Fitting an antibody Fv to an acyl carrier protein

This site on an acyl carrier protein from Alphaproteobacteria is mostly helical, with acidic side chains set among hydrophobic ones. A binder has to cover the nonpolar surface while coping with carboxylates that are costly to take out of water. All structures here are computed, and every statement about binding is a prediction from the modelled interface, not a measurement.

Target: MNDITAEVRDIIVFHLGVPEAKITHDARFKDDLGADSLDLVEIVMTCEERFDLEIPTKAAVTLATVGDVVRYIETRQAEPAAPAKSVAVRRPRLSFG

Starting Fv: VH: QVQLQESGAEVMKPGASVKISCKATGYTFTRYAMEWMKQRPGGGLEYIGEIIVRVGMTYYNEKFKGKATFTADTSSNTAYMQLSSLTSEDSAVYYCARSHQGDLYWGQGTTLTVSS VL: DIELTQSPATLSVTPGDSVSLSCRASQSIGKNLHWYQQKSHEPPRLLIKYASQSASGIPSRFSGSGSGTDFTLSINSVETEDFGMYFCGQKFKGRRTFGGGTKLEIK

Here is the predicted structure of the unmutated complex.
């Protein structure tokens, strides 16, 4: 179990109170873990804070399983840093122009 | 530091409506849910529900559906709870609270008295 | 909804005593049980989160234990500032419930 999977599992336990054994990669938040839409939004917001990333609402609604969340986070953490529109308070002036 | 400043005490007549405000400072308002609680004389605490400020999604405890309505104004970092069709059973202290991973940061409370 | 039952309703003690407060859940909630202190004319304050994790700034004389359905808040050597109400609370599927409270009062 990698660090991301372990952290996501901890978040799910904190929000839903389900046994860790139920929190498999294929587990569906709604059908298997009993989450409703409110629970999912709260889990996503906690993941954003924990992993210091953004999960836009359009992406969040596609994350049906625990594995979907883990893969989304893994993908975002593997990406090279883009010029930060949403995380930079101030950009340095570009020196290449 | 997180601070939640609620509006002042209210005295209302039965049948009226009241809107309680909760101004948030010390954190990014849109990143957290705002919960609302009722505490009757004698100390019992009841969860009314919550608003997810970022998206405006609300949840109401079944007991308070039709009684309470939550809104939020991100331009003023203020959450609101409106209570309608007031009766003496609505006399209580009402708290807003910001929730984060098991932590609750409570406002100072708003005392509502409903009397004829 | 998950019902939380606190006992005793009132606990009369002398400063320096050590005490235990009980909270029982109507179904298993794992460790998703939180303890709050409420002094006269103040909002509640979080003491213990997730059954046993001390909140920031809470004196070490407060500790929590338990999981599943049975939870305990322990106060070692009660101080005069500790008198007041104690609530347990939980949140499951976006729904928060509280116990009825235990009043800790001076004997």
């Amino acid at each position: 179990m990698n660090d991301i999977t372990a952290e996501v599992r901890d978040i799910i336990v904190f929000h839903l109170g389900v046994p860790e054994a139920k929190i498999t990669h294929d587990a569906r938040f709604k059908d298997d873990l009993g989450a409703d839409s409110l629970d999912l939004v709260e889990i996503v917001m906690t993941c954003e804070e924990r992993f210091d990333l953004e999960i836009p609402t359009k992406a969040a609604v596609t994350l049906a399983t625990v594995g979907d969340v883990v893969r989304y986070i893994e993908t975002r953490q593997a990406e090279p840093a883009a010029p930060a529109k949403s995380v930079a308070v101030r950009r340095p002036r570009l020196s290449f122009g | 530091q997180v601070q939640l400043q609620e509006s002042g005490a209210e005295v209302m007549k039965p049948g009226a409506s009241v809107k309680i405000s909760c101004k948030a400072t010390g954190y990014t308002f849109t990143r957290y849910a705002m919960e609302w609680m009722k505490q009757r004389p004698g100390g019992g605490l009841e969860y009314i529900g919550e608003i997810i400020v970022r998206v405006g999604m609300t949840y109401y405890n079944e007991k308070f559906k039709g009684k309470a309505t939550f809104t939020a104004d991100t331009s003023s970092n203020t959450a609101y709870m409106q209570l309608s069709s007031l009766t003496s059973e609505d006399s209580a202290v009402y708290y807003c609270a910001r929730s984060h991973q098991g932590d609750l940061y409570w406002g100072q409370g708003t005392t509502l008295t409903v009397s004829s | 909804d998950i019902e939380l039952t606190q006992s005793p309703a009132t606990l009369s003690v002398t400063p320096g005593d050590s005490v235990s407060l009980s909270c029982r859940a109507s179904q298993s909630i794992g460790k998703n049980l939180h303890w709050y202190q409420q002094k006269s004319h103040e909002p509640p304050r979080l003491l213990i989160k997730y059954a046993s994790q001390s909140a920031s700034g809470i004196p070490s004389r407060f500790s929590g234990s338990g999981s599943g359905t049975d939870f305990t808040l322990s106060i070692n050597s009660v101080e005069t500032e500790d008198f007041g109400m104690y609530f347990c609370g939980q949140k499951f599927k976006g729904r928060r419930t509280f116990g009825g409270g235990t009043k800790l009062e001076i004997k």

Numbering is sequential along each chain, and binder residues are labelled heavy or light. At the start, heavy I52, M57 and Y59 gather around target L38. Heavy R54 and light K91 form salt bridges with target E48 and E42 respectively, heavy Y32 and H100 hydrogen-bond to target E49, and light Y50 rests on target F14. Each variant is made from the best design so far, the parent, and compared with it.

Variant 1 mutates Y to F at heavy position 32, and the binder is predicted to stick about as tightly as before. The tyrosine in CDR-H1 hydrogen-bonds to target E49, whereas phenylalanine lacks the hydroxyl and only grazes target M45. That bond seems to add little, perhaps because heavy H100 also engages the glutamate. The starting design remains the parent.

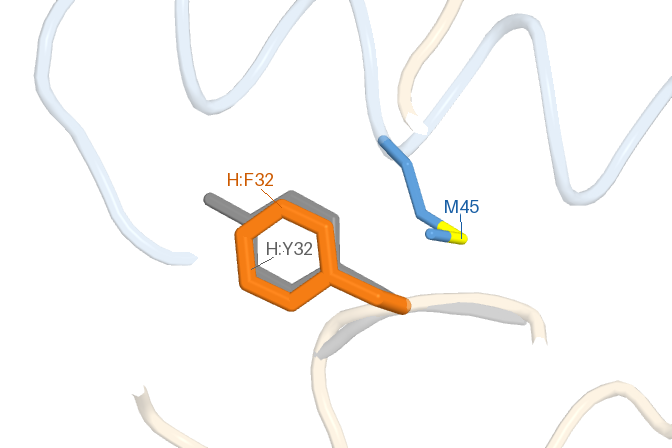
Y to F at heavy position 32 near target M45, with the old binder laid onto the new pose, the old side chain gray, the new one orange and target residues blue. Here and below, any dashes link polar atoms that lie close in one sampled model; some don't hold up in repeat predictions, and the text doesn't count them.

In variant 2, N to E at light position 32 reduces predicted binding. The asparagine in CDR-L1 brushes target F14, and with glutamate the binder has no reliable placement. A negative charge is plausibly unwelcome beside an aromatic ring on an already acidic surface. The mutation is dropped.

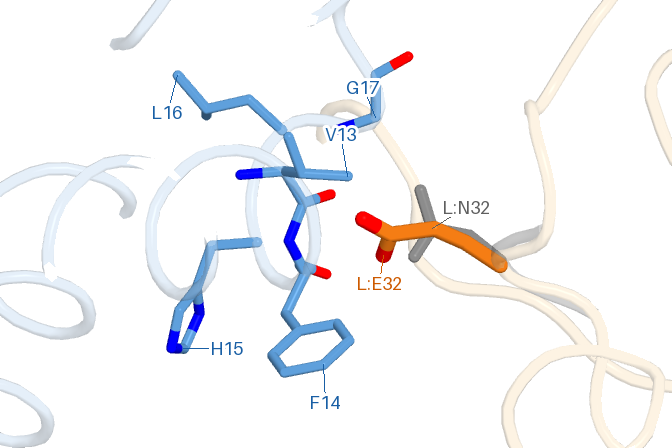
N to E at light position 32, laid onto the parent's pose beside target V13 through G17.

For variant 3, K to G at light position 93, the predicted binding verdict is an improvement. The lysine in CDR-L3 lies against target G34 and hydrogen-bonds to its backbone, while the glycine makes a main-chain hydrogen bond with the backbone of target F14. The pose shifts: light F92 meets target V13 and heavy Q101 bonds to target E49, as heavy M57 and Y59 lose their packing on target V41 and L38 respectively. Glycine's flexibility may let the loop settle closer to target F14. This variant becomes the parent.

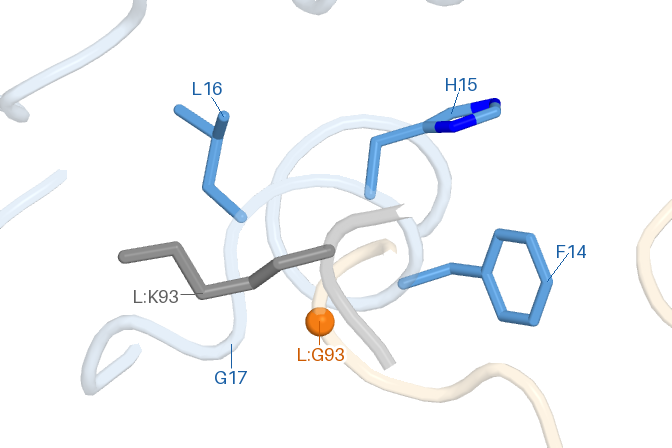
K to G at light position 93 beside target F14 through G17, with the old binder laid onto the new pose.

Variant 4 combines G to I at heavy position 102 with G to L at light position 94, and is classed as strongly reducing predicted affinity. In the parent, heavy G102 just reaches target F14, and light G94 shares a backbone hydrogen bond with target H15. The variant has no dependable pose. Either loop may lack room for a branched side chain, but the two effects cannot be separated. Neither mutation is kept.

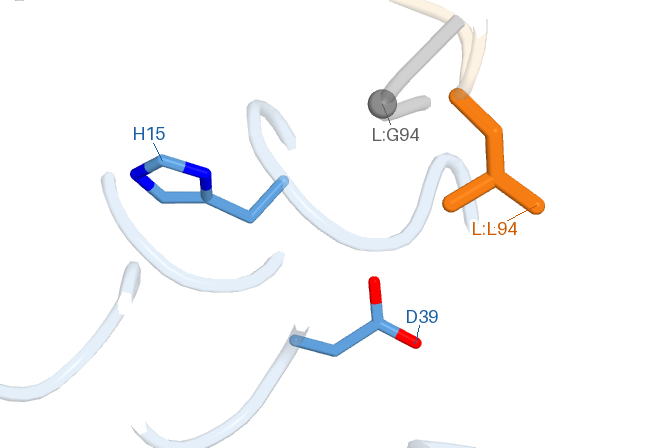
G to L at light position 94, laid onto the parent's pose near target H15 and D39.

If the binder takes Y to L at heavy position 59, as in variant 5, its complex is expected to form far less readily. This CDR-H2 tyrosine only skims target L38, yet with leucine the binding pose is uncertain. So slight a contact does not explain so large a loss. The parent keeps its tyrosine.

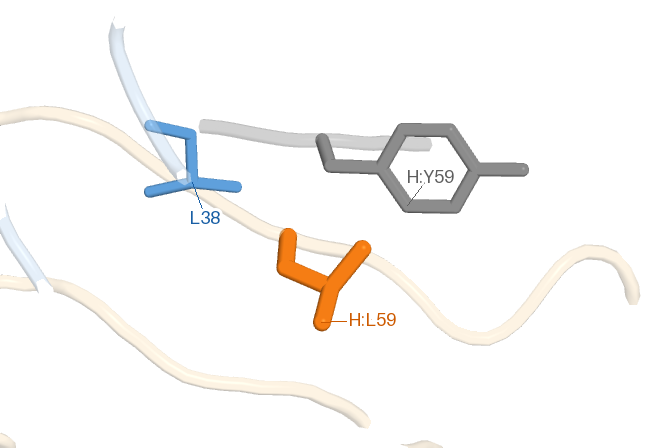
Y to L at heavy position 59, with target L38.

Variant 6, Y to W at heavy position 32 plus F to Y at light position 92, is predicted to stick far less tightly. In the parent, heavy Y32 touches and hydrogen-bonds to target E49, and light F92 lies against target V13, F14 and G17. No clear pose emerges for the variant. The larger indole may crowd its neighbours, or the added hydroxyl may suit a nonpolar patch poorly. Both mutations are discarded.

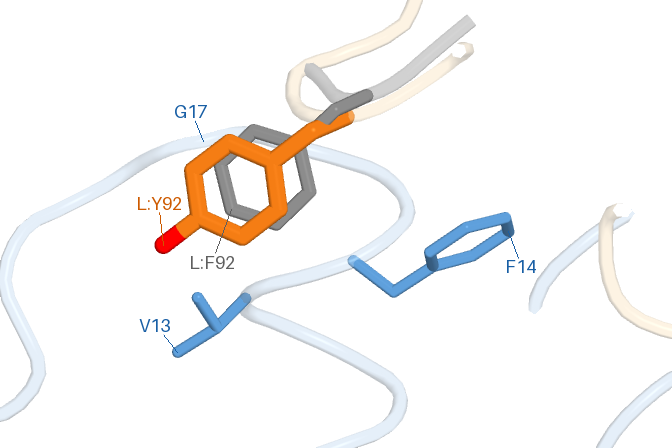
F to Y at light position 92, with target V13, F14 and G17.

In variant 7, G to T at heavy position 102 together with F to Y at light position 92 greatly reduces predicted binding. Both original residues border target F14, and their replacements cannot be placed reliably. Each position has now appeared in two unfavourable pairs, which suggests a tight fit around that ring, although neither mutation is tested alone. The parent is unchanged.

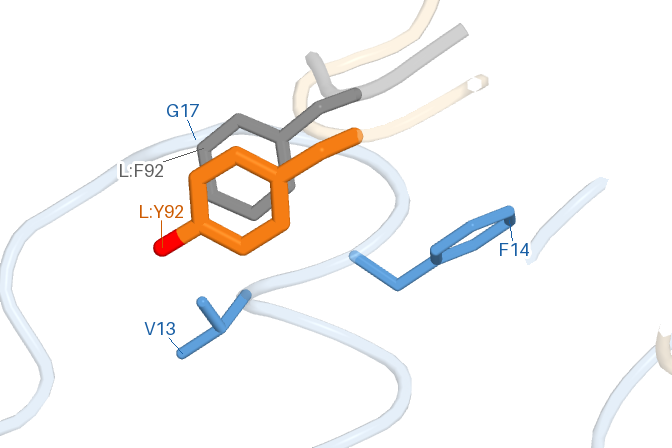
F to Y at light position 92 in variant 7, with target V13, F14 and G17.

For variant 8, Y to E at heavy position 59, the computed verdict is weaker binding. The tyrosine's marginal contact with target L38 gives way to an unresolved pose. Since neither a hydrophobic nor an acidic replacement serves, the ring may support the binder's own structure, something the target contacts cannot establish. Tyrosine stays.

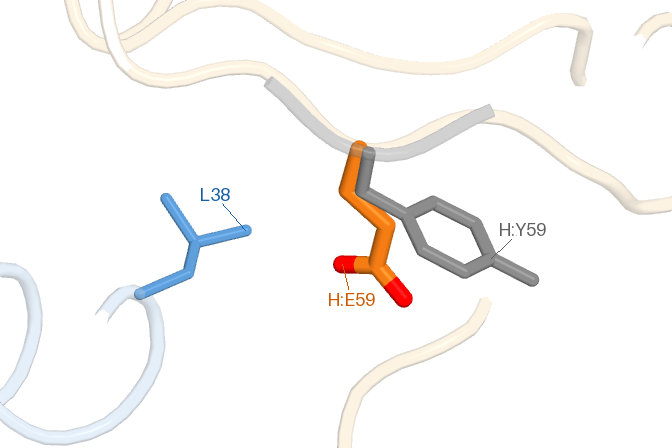
Y to E at heavy position 59, with target L38.

Variant 9, R to G at heavy position 54, is predicted to be strongly affinity-reducing. The arginine in CDR-H2 lies along target M45, forms a salt bridge with target E48 and hydrogen-bonds to the backbone of target I55. Glycine has no side chain for any of these roles, which probably explains why no settled pose is found. The mutation is not carried forward.

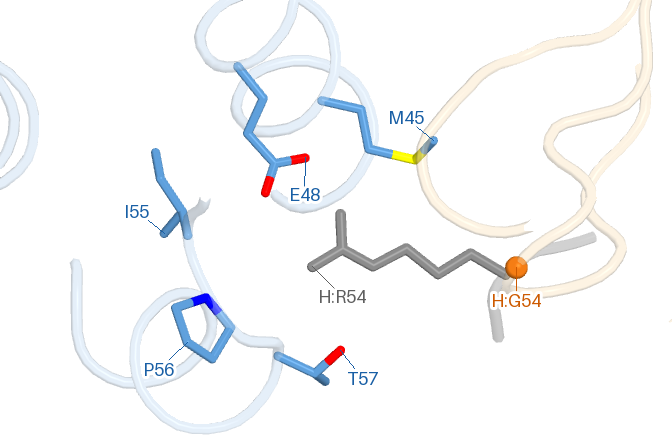
R to G at heavy position 54, with target M45, E48, I55, P56 and T57.

If the binder instead takes R to N at heavy position 54, as in variant 10, the complex is again expected to form far less readily. Asparagine can donate hydrogen bonds, but it is short and neutral, and the pose is again uncertain. The two replacements suggest that reach and positive charge matter near target M45 and E48. The parent retains arginine.

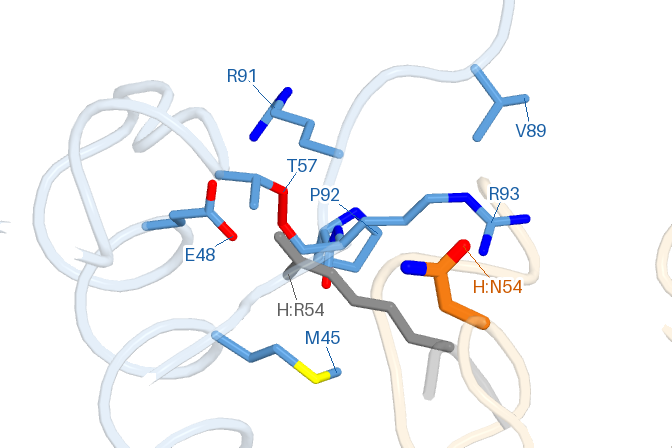
R to N at heavy position 54, with target residues including M45, E48 and T57.

Variant 11 mutates N to F at light position 32, and the binder is predicted to stick more tightly. In the current parent the asparagine rests against target F14, and so does the new phenylalanine. The pose shifts, and heavy R54 loses its hydrogen bond to the backbone of target I55. Two aromatic rings probably make a better contact than an amide and a ring, which also fits the poor result with glutamate here. This variant becomes the parent.

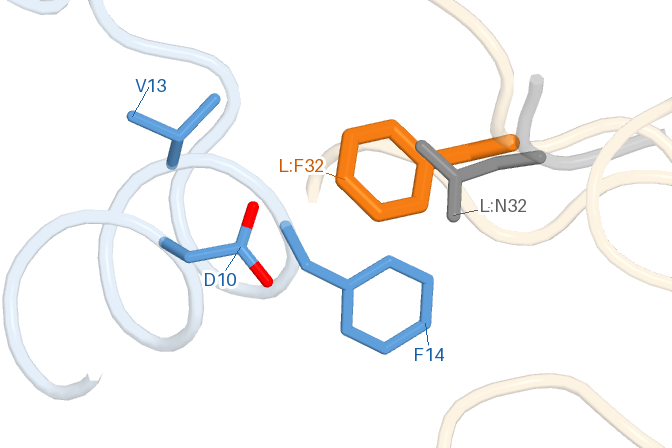
N to F at light position 32, with target D10, V13 and F14.

In variant 12, I to S at heavy position 52 with G to R at light position 94 sharply reduces predicted binding. The parent's heavy I52 sits against target L38, E42 and M45, while light G94 lightly touches target F14 and H15. The variant cannot be positioned with confidence. Serine may leave a gap in the hydrophobic contact, and arginine may crowd CDR-L3, but the share of each is unknown. Both are dropped.

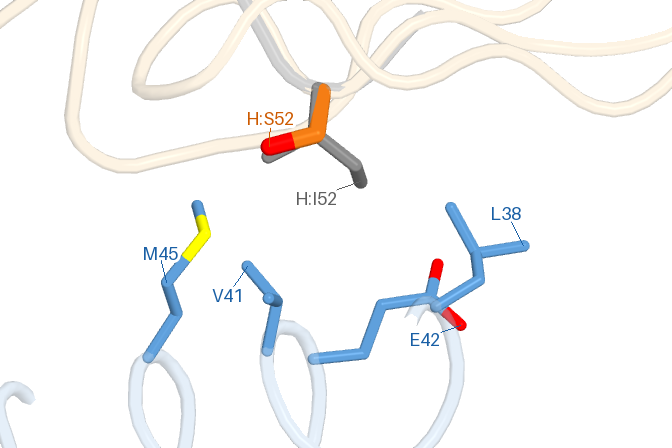
I to S at heavy position 52, laid onto the parent's pose beside target L38, V41, E42 and M45.

For variant 13, H to K at heavy position 100, the modelled verdict is improved binding. The histidine in CDR-H3 touches and hydrogen-bonds to target E49, and the lysine forms a salt bridge with it. A full positive charge likely suits this carboxylate better than a mostly neutral imidazole. Heavy Y32 loses its hydrogen bond to the same glutamate, a bond that already looks dispensable in variant 1. The lysine is carried forward.

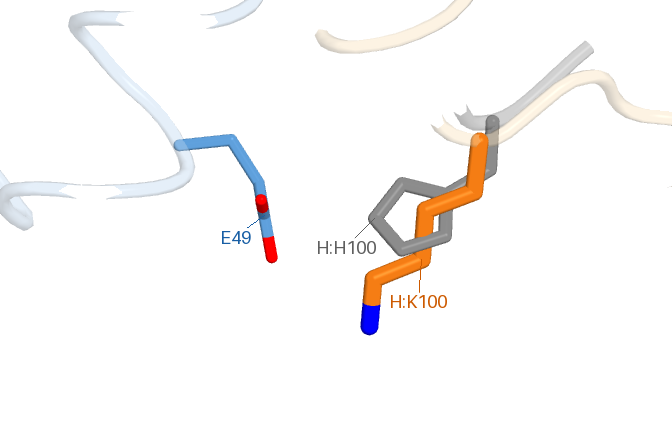
H to K at heavy position 100, with target E49.

Variant 14, F to Q at light position 32, is classed as a large loss of predicted affinity. Glutamine still lies against target F14, and heavy K100 even gains packing against target E49, so the mere presence of contacts does not explain the result. Their chemistry may: asparagine, glutamate and glutamine all lack the broad nonpolar face of a ring. Phenylalanine stays.

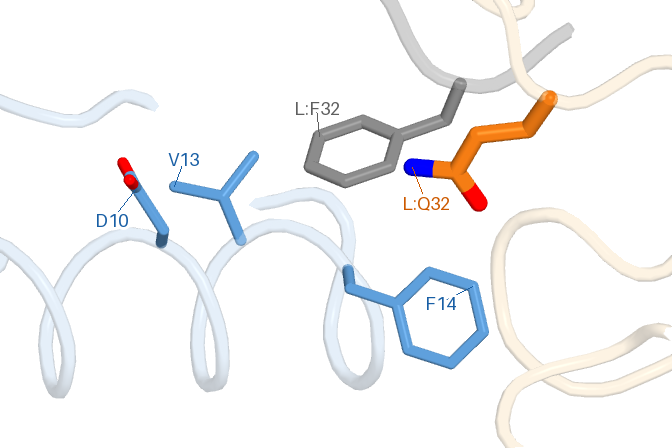
F to Q at light position 32, with target D10, V13 and F14.

If the binder takes both Q to F at heavy position 101 and G to Y at light position 30, as in variant 15, its complex is expected to form more readily. Heavy Q101 touches target T46 and hydrogen-bonds to target R50, whereas the phenylalanine spreads across target D10, I11, F14, T46 and R50. Light G30 has no consistent contact, but the tyrosine meets target V13 and E20 and bonds to the latter's backbone. Heavy R54 and K100 also gain packing on target M45 and E49 respectively. Both rings plausibly bury more surface, though neither can be credited alone. The pair enters the parent.

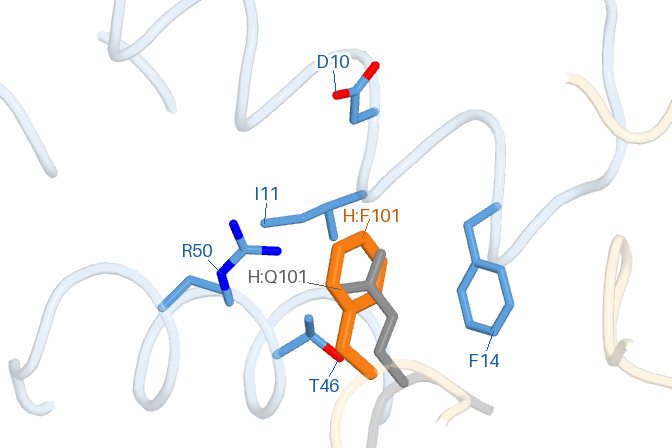
Q to F at heavy position 101, with target D10, I11, F14, T46 and R50.

Variant 16, E to V at heavy position 50 plus D to T at heavy position 103, is predicted to stick more tightly. Heavy E50 sits close to the like charge of target E42, while the valine makes no lasting target contact. Neither residue at heavy position 103 makes one either. Removing two carboxylates probably eases repulsion from the acidic target, but their separate contributions are unknown. Both mutations are kept.

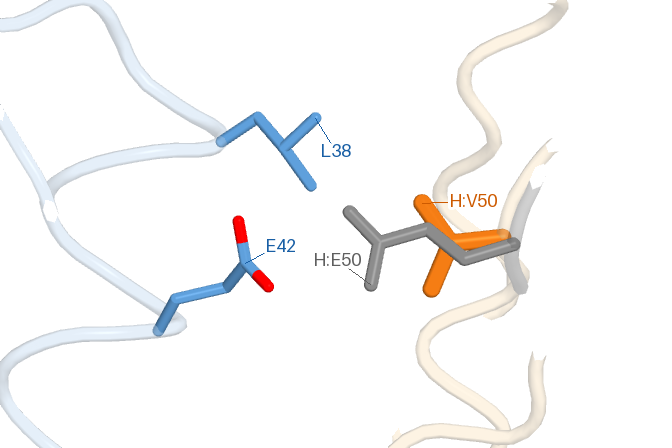
E to V at heavy position 50, with target L38 and E42.

Variant 16 is the best design overall, with a confidently modelled interface and predicted binding far better than at the start. It carries the new residues heavy V50, K100, F101 and T103, and light Y30, F32 and G93.

Final Fv: VH: QVQLQESGAEVMKPGASVKISCKATGYTFTRYAMEWMKQRPGGGLEYIGVIIVRVGMTYYNEKFKGKATFTADTSSNTAYMQLSSLTSEDSAVYYCARSKFGTLYWGQGTTLTVSS VL: DIELTQSPATLSVTPGDSVSLSCRASQSIYKFLHWYQQKSHEPPRLLIKYASQSASGIPSRFSGSGSGTDFTLSINSVETEDFGMYFCGQKFGGRRTFGGGTKLEIK

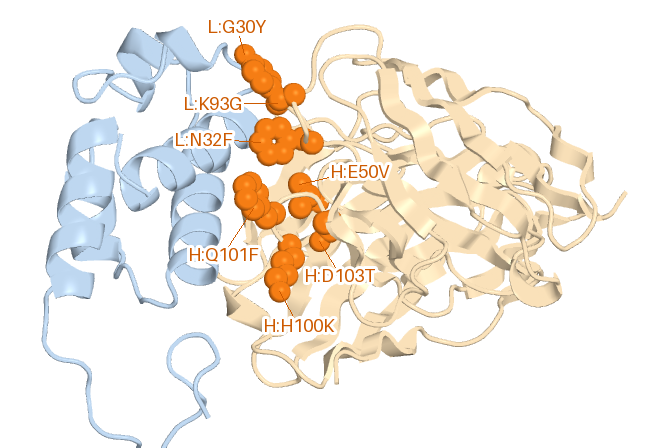
The whole final complex, with the target pale blue, the binder pale orange and the side chains that differ from the start as orange spheres.

The predictions favor aromatic cover around target V13 and F14. Light F32 has the clearest support, joined by light F92 and by the jointly introduced heavy F101 and light Y30, while glycine at light position 93 pairs with the target backbone. Hydrophobic heavy I52 and M57 cover a second patch at target L38, V41 and M45.

For the acidic residues, the predictions favor long, positively charged partners, above all heavy R54 for target E48 and heavy K100 for target E49. The final model also pairs heavy R31 with target D52, light K31 with target D10 and light K91 with target E42, though no variant tests these. Tyrosine is preferred at heavy position 59 despite its slight contact. The changes to avoid are polar or acidic residues at light position 32 and short, neutral ones at heavy position 54. Less certainly, since the evidence comes from paired mutations, the predictions disfavor keeping both acids at heavy positions 50 and 103, shrinking heavy I52, adding a hydroxyl to light F92, and enlarging heavy G102 or light G94.